Nanobody Design Against Ribosomal Protein L29

The target, 50S ribosomal protein L29 from Sharpea azabuensis: MSMIDCINHKNSKERRRAELMSEMNNDIEALWSMQMRLRKTEASSDILVMLSRAREQISIERRKIVAEMNKGANNK

The starting nanobody: QVQLVESGGGLVQAGDSLRVSCAGSGFLFSLYAMGWFRQAPGKEREFVASISVSGNTNYADSVRGRFTISRDNAESMMYLQMNSLKPEDTAVYYCAAVNLPNPALRSAGQFDYWGQGTQVTVSS

Predicted starting complex, target first:
Amino acid sequence: MSMIDCINHKNSKERRRAELMSEMNNDIEALWSMQMRLRKTEASSDILVMLSRAREQISIERRKIVAEMNKGANNK
Amino acid sequence: QVQLVESGGGLVQAGDSLRVSCAGSGFLFSLYAMGWFRQAPGKEREFVASISVSGNTNYADSVRGRFTISRDNAESMMYLQMNSLKPEDTAVYYCAAVNLPNPALRSAGQFDYWGQGTQVTVSS
């Protein structure tokens, strides 16, 4: 395995993480927008609670990824 | 350690334009929502503008159409372009940040980190 191959593998891994973070950020903000629209239509509290739980779980996973990204940045 | 440092404030005439900047360090800038708040003497700190992690912007009614918030994630910078300035815009302008994807940020209580502020004075 060449040195260039090692560099390309690292860059590809970093690109995939950035894409995941962008998708997760978009998903979280979309859930916020959906909740705001549902509140305007006086949707039931059950649906609003379910959406809040989904946002919380996605945010937990996001924080794990951010913590791993911070460790990588500090090690370089 | 999260640090936010504002710059670009100053004394200008009514009708002028001014750009204030916020430099972020000690955190992954692109993963934070950012905002501008201002405080005039004897008044409560008030919302000016926010920009979410995904780039959604919000503005206070008093500045909509005159101010533009933006960010440059590569340089870890946020900006506030202030056009058609009025004496009522005189205040200390604060940069704020929070690690939260939320497209509707408008309240000071929603932000965890704050800068020290930069003075903007608009004379008539």
């Amino acid at each position: 395995m060449s040195m260039i191959d090692c560099i390309n593998h690292k860059n590809s891994k970093e690109r995939r993480r950035a894409e995941l973070m962008s998708e997760m950020n978009n998903d979280i903000e979309a859930l916020w927008s959906m909740q705001m629209r549902l509140r305007k239509t006086e949707a039931s509290s059950d649906i609003l609670v379910m959406l809040s739980r989904a946002r919380e779980q996605i945010s937990i996973e996001r924080r794990k990824i951010v913590a791993e990204m911070n460790k990588g940045a500090n090690n370089k | 350690q999260v640090q936010l440092v504002e710059s670009g404030g100053g004394l200008v005439q009514a009708g002028d334009s001014l750009r204030v900047s916020c430099a972020g360090s000690g955190f992954l800038f692109s993963l934070y929502a950012m905002g501008w708040f201002r405080q005039a003497p004897g008044k409560e700190r008030e919302f000016v503008a926010s920009i979410s992690v995904s780039g959604n912007t919000n503005y206070a009614d008093s500045v909509r159409g005159r101010f533009t918030i933006s960010r440059d994630n590569a340089e870890s910078m946020m900006y506030l372009q202030m056009n058609s300035l009025k004496p009522e815009d005189t205040a200390v302008y604060y940069c704020a940040a929070v690690n939260l994807p939320n497209p509707a940020l408008r309240s000071a209580g929603q932000f965890d980190y704050w800068g020290q502020g930069t003075q903007v004075t608009v004379s008539s």

The site is mostly helical, comprising target residues from M21 to M36 and from R62 to N70, with a loop at A73 to N75. Structures and binding outcomes alike are computed, and none has been tested by experiment. Nanobody residues are numbered sequentially along the chain. The starting design, which cannot be placed reliably on the target, is the first lead.

1. Predicted effect on affinity, S54->V: beneficial. The binder now adopts a defined pose, with this CDR2 valine resting against target N25, N26 and E29. A small nonpolar branch probably covers the carbon portions of these polar side chains better than serine can. This variant becomes the current lead.

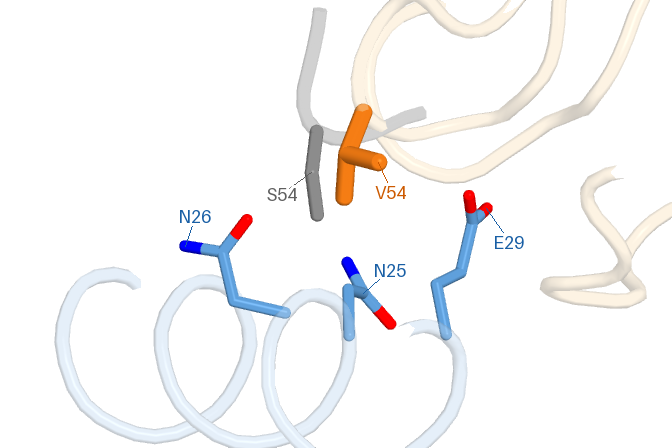
S54->V beside target N25, N26 and E29, with the old side chain gray, the new one orange and target residues blue. In every panel, a dashed line is a polar contact in that particular model; only those that persist from model to model count as bonds in the text.

2. V54->Y, compared with the current lead, is predicted to reduce affinity sharply. Valine fits against target N25, N26 and E29, whereas tyrosine yields no dependable pose. The ring is probably too large for this spot, and valine stays.

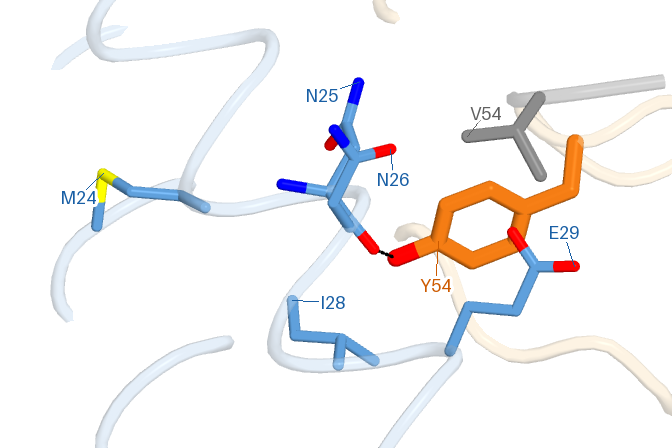
V54->Y near target N25, N26 and E29.

3. L28->I leaves the binder's modelled hold on the target tighter. This CDR1 residue keeps its contact with target M69 and its backbone hydrogen bond to N70, but no longer reaches A73. The contacts alone do not explain the gain. Isoleucine is carried forward.

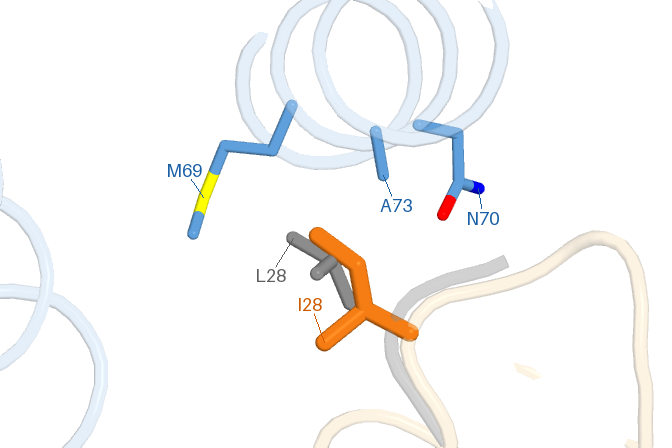
L28->I with target M69, N70 and A73.

4. P103->Y seems, in the prediction, to diminish affinity greatly. The CDR3 proline lies against target E29 and W32; with tyrosine, the binder cannot be placed with confidence. Proline is compact and restrains the backbone, and either property may matter here. The change is dropped.

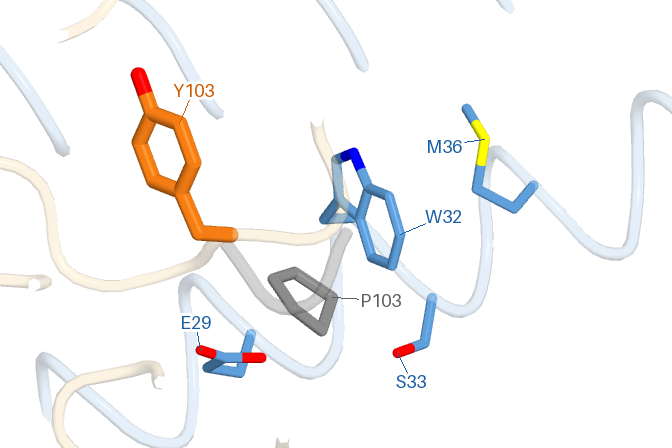
P103->Y beside target E29, W32, S33 and M36.

5. P101->N: a much worse binder, by prediction. This CDR3 proline nestles among target N25, I28, E29 and R62, and the asparagine variant has no settled pose. A flexible polar residue probably supplies neither the ring's nonpolar surface nor its rigidity. Proline remains.

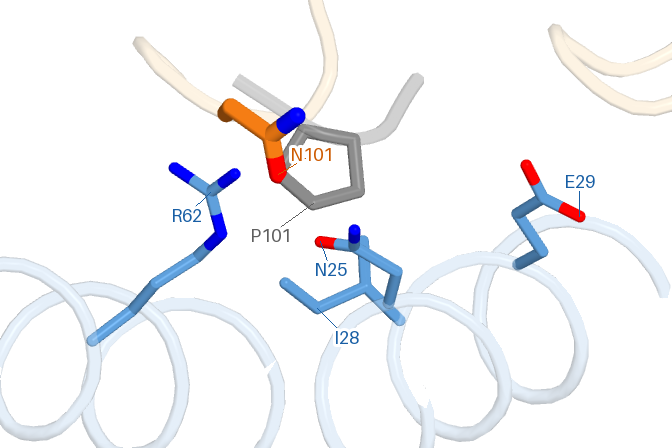
P101->N among target N25, I28, E29 and R62.

6. Computed effect on affinity, L100->Q + N102->H: beneficial. In CDR3, position 100 trades glancing contacts with target S59 and R62 for one with W32. Histidine 102 stays against that tryptophan but lacks the asparagine's backbone hydrogen bond to target E29. Binder P101 gains a backbone hydrogen bond to W32, while bonds from binder G26 to target N74 and binder Y32 to target N70 disappear. A better fit around the tryptophan may outweigh these losses, though neither change can be credited alone. Both enter the current lead.

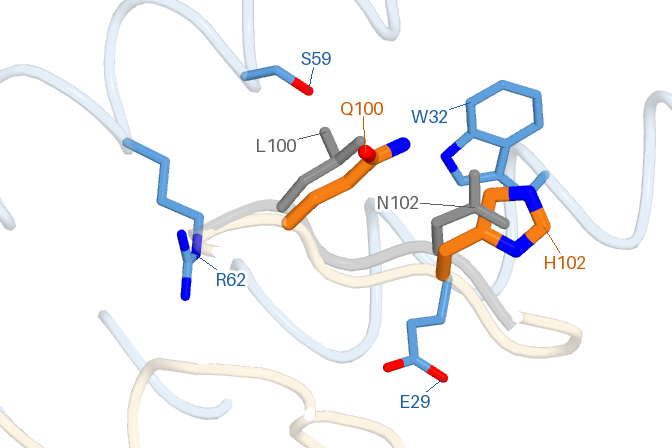
L100->Q + N102->H with target E29, W32, S59 and R62.

7. Y32->D + V53->H, compared with the current lead, is predicted to reduce affinity severely. Binder Y32 in CDR1 has no persistent contact by now, but V53 in CDR2 touches target N25 and hydrogen-bonds to E29 through its backbone. The variant has no reliable pose. Crowding by histidine or the aspartate's new charge could be responsible, and neither is kept.

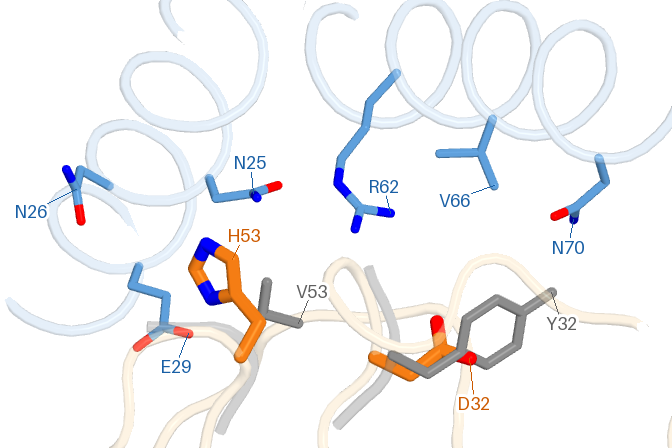
Y32->D + V53->H laid onto the earlier design's pose, near target N25, E29, R62 and N70.

8. I28->K leaves the modelled hold on the target about as it was. Both side chains lie against target M69, plausibly because lysine's long carbon stem can stand in for a hydrophobic residue. The current lead keeps isoleucine.

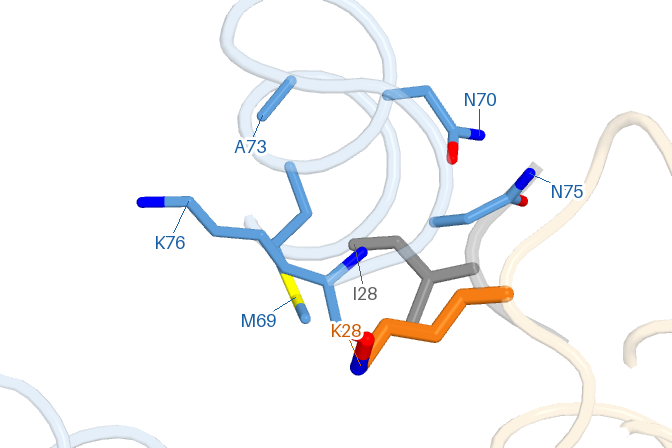
I28->K near target M69, N70 and A73.

9. Y32->L seems to enhance predicted affinity. Neither residue at this binder position makes lasting contact with the target, but binder F27 now settles against target V66 and N70. The benefit is probably indirect, with leucine letting CDR1 present the phenylalanine better. The current lead takes the leucine.

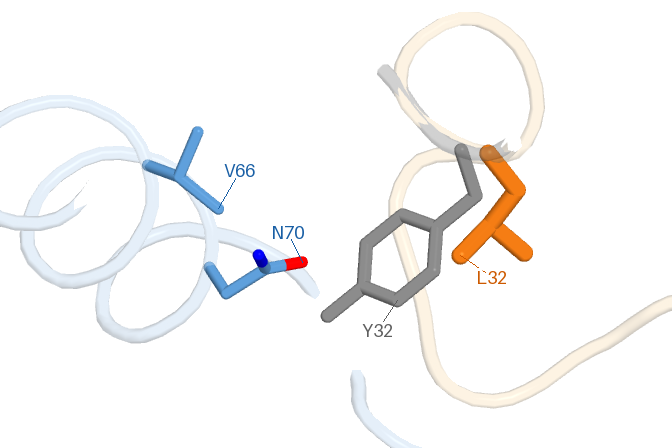
Y32->L with target V66 and N70.

10. S107->T: essentially no change in predicted binding. This CDR3 position has no consistent target contact with either residue, so the extra methyl group has little to act on. Serine stays.

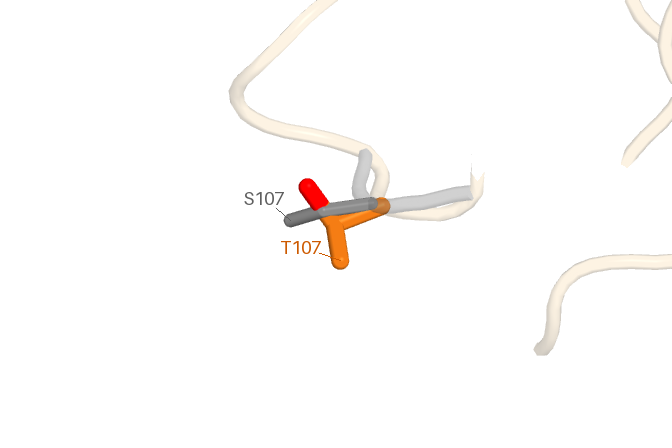
S107->T, with no target residue close enough to draw.

11. Expected effect on affinity, V53->L + A104->V: strongly detrimental. Leucine 53 keeps the backbone hydrogen bond to target E29 but loses valine's contact with N25. Position 104 in CDR3 meets target M36 with either residue, and binder L31 loses its backbone hydrogen bond to target R62. One or both larger side chains may push the loops out of position. The pair is discarded.

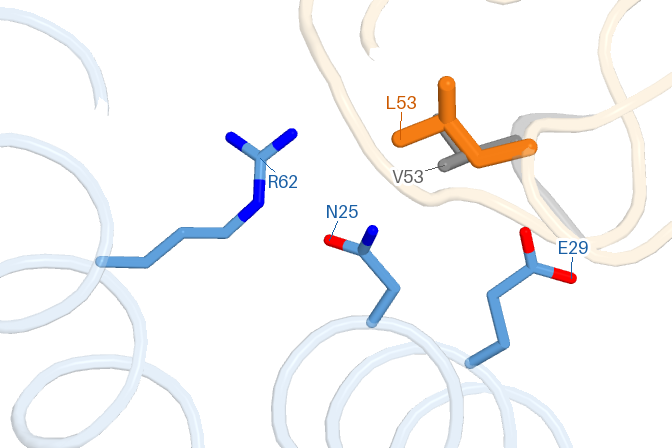
V53->L beside target N25, E29 and R62.

12. A108->L, compared with the current lead, is predicted roughly to preserve affinity. Neither side chain at this CDR3 position engages the target steadily, so the added hydrophobic surface finds no partner. Alanine is retained.

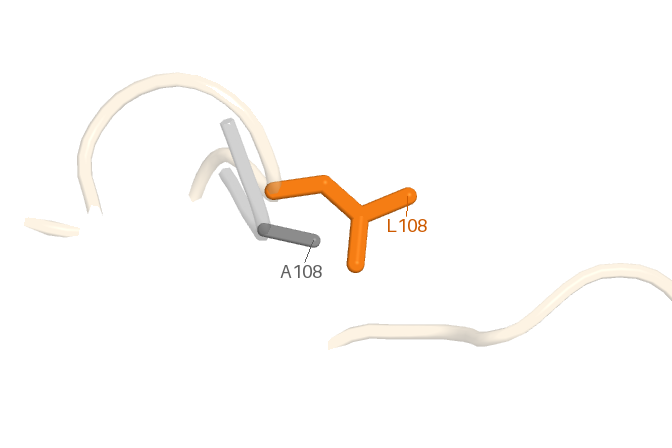
A108->L, with no target residue within drawing range.

13. G26->S + P103->I leaves the computed hold on the target far looser, and the pose shifts. Isoleucine 103 gives up the proline's contacts with target E29, W32 and M36, while position 26 in CDR1 grazes target N70 instead of N74 and N75. Binder F27 moves from target V66 and N70 to E14 and M69, and the backbone hydrogen bond to N70 passes from binder I28 to binder V2. Losing the proline is a plausible cause, given variant 4, but the serine may contribute. Neither change survives.

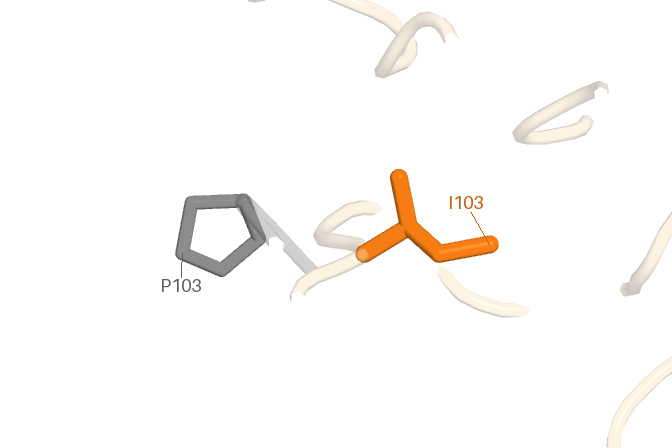
P103->I, with the old binder laid onto the new pose and no target residue near enough to draw.

14. I28->W + H102->Y seems, by computation, to diminish affinity drastically. In the current lead, binder I28 contacts target M69 and N70, with a backbone hydrogen bond to the latter, and binder H102 leans on target W32. With the two larger rings, no credible pose emerges. Either could crowd the interface, and both are set aside.

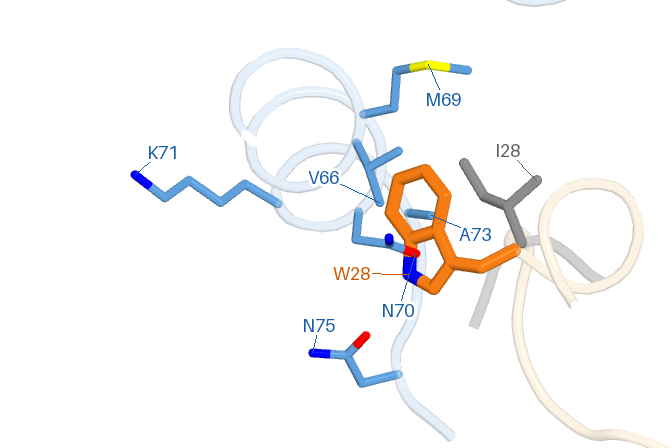
I28->W laid onto the earlier design's pose, near target V66, M69 and N70.

15. G109->E: no appreciable change in modelled binding. Like positions 107 and 108, this CDR3 position makes no stable contact with the target, which probably explains why a new charge is tolerated. Glycine stays.

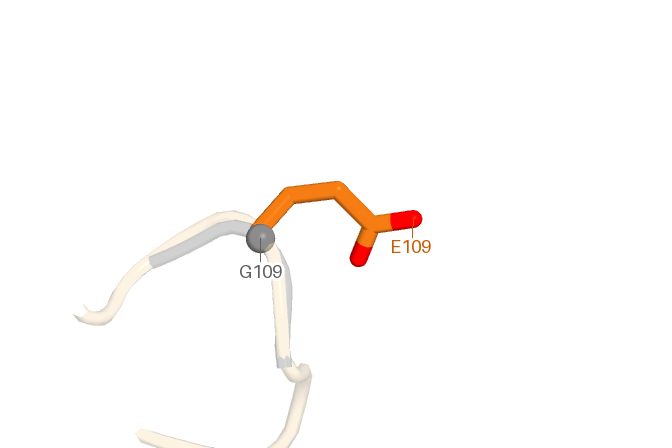
G109->E, with no target residue close enough to show.

16. Predicted effect on affinity, F27->L: detrimental. The CDR1 phenylalanine covers target V66 and N70, whereas leucine touches A73 instead. Binder I28 loses its contact and backbone hydrogen bond with target N70, and binder P101 its backbone bond to target W32. The broad ring appears to steady the pose well beyond its own contacts, and it is retained.

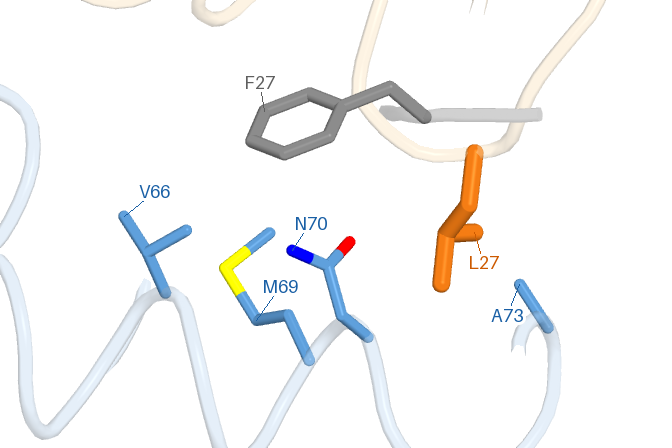
F27->L with target V66, M69, N70 and A73.

17. G26->Q, compared with the current lead, is predicted to reduce affinity. Glycine brushes target N74 and N75, while glutamine makes no sustained contact. Binder F27 slips from target V66 to M69, and binder I28 loses both M69 and its backbone hydrogen bond to N70. Glycine may permit a backbone shape that positions these neighbors, which would also fit variant 13. The change is rejected.

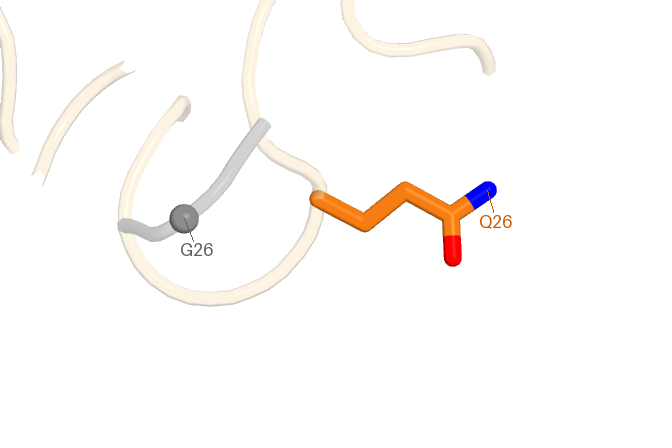
G26->Q, with the old binder laid onto the new pose and no target residue in drawing range.

18. P101->L + H102->Y leaves the predicted hold on the target much looser. In the current lead, binder P101 contacts target N25, I28, E29 and R62 and bonds to W32 through its backbone, while binder H102 rests on W32. The variant has no trustworthy pose. Removing the proline could suffice, as in variant 5, but the tyrosine, shared with variant 14, is never tested alone. Neither is adopted.

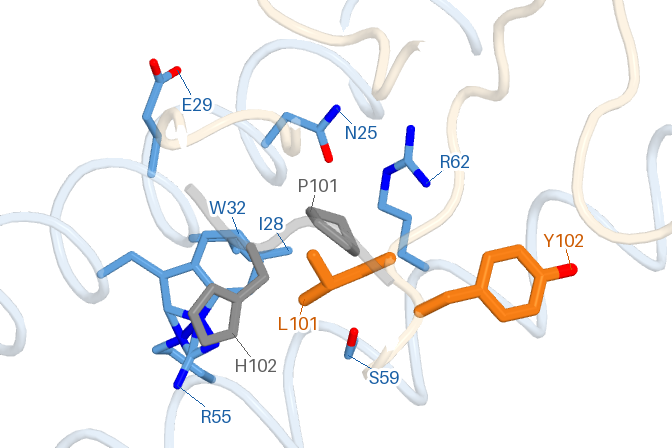
P101->L + H102->Y among target N25, I28, E29, W32 and R62.

The best design overall is variant 9, which carries L28->I + Y32->L + S54->V + L100->Q + N102->H. It is predicted to bind far better than the starting nanobody, although confidence in its interface is only moderate.

Its sequence: QVQLVESGGGLVQAGDSLRVSCAGSGFIFSLLAMGWFRQAPGKEREFVASISVVGNTNYADSVRGRFTISRDNAESMMYLQMNSLKPEDTAVYYCAAVNQPHPALRSAGQFDYWGQGTQVTVSS

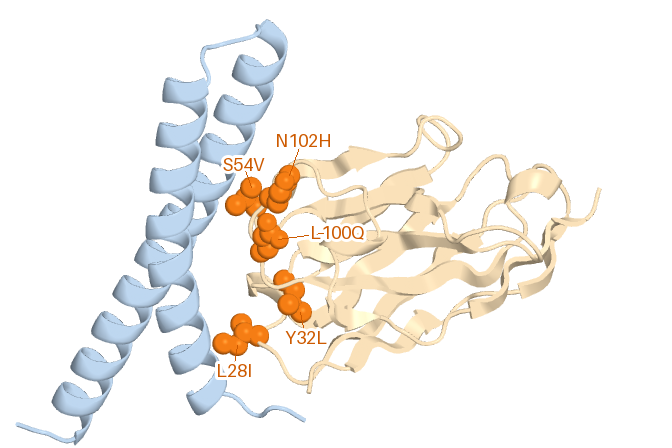
The final complex, with the target pale blue, the binder pale orange and side chains that differ from the start as orange spheres.

The predictions favor a binder that engages this target with all three loops. In CDR1, they favor glycine at 26, an aromatic ring at 27 against target V66 and N70, and isoleucine at 28 against target M69, where lysine does about as well. Binder L31 covers target M21, V66 and M69, and leucine is preferred to tyrosine at 32. In CDR2, compact valines at 53 and 54 sit against target N25, and their backbones join binder S52 and N56 in hydrogen bonding to target E29. In CDR3, N99 hydrogen-bonds to target R62 and R63, prolines at 101 and 103 flank H102 around target E29 and W32, and A104 meets target M36. Q100 and H102 are favored as a pair.

The changes to avoid, according to these predictions, are replacing either proline or G26, trading F27 for leucine, and placing a large ring at 54. Extra bulk at 28, 53, 102 or 104 is also suspect, though it appears only in paired changes. Positions 107 to 109 tolerate the changes tried but offer no predicted gain.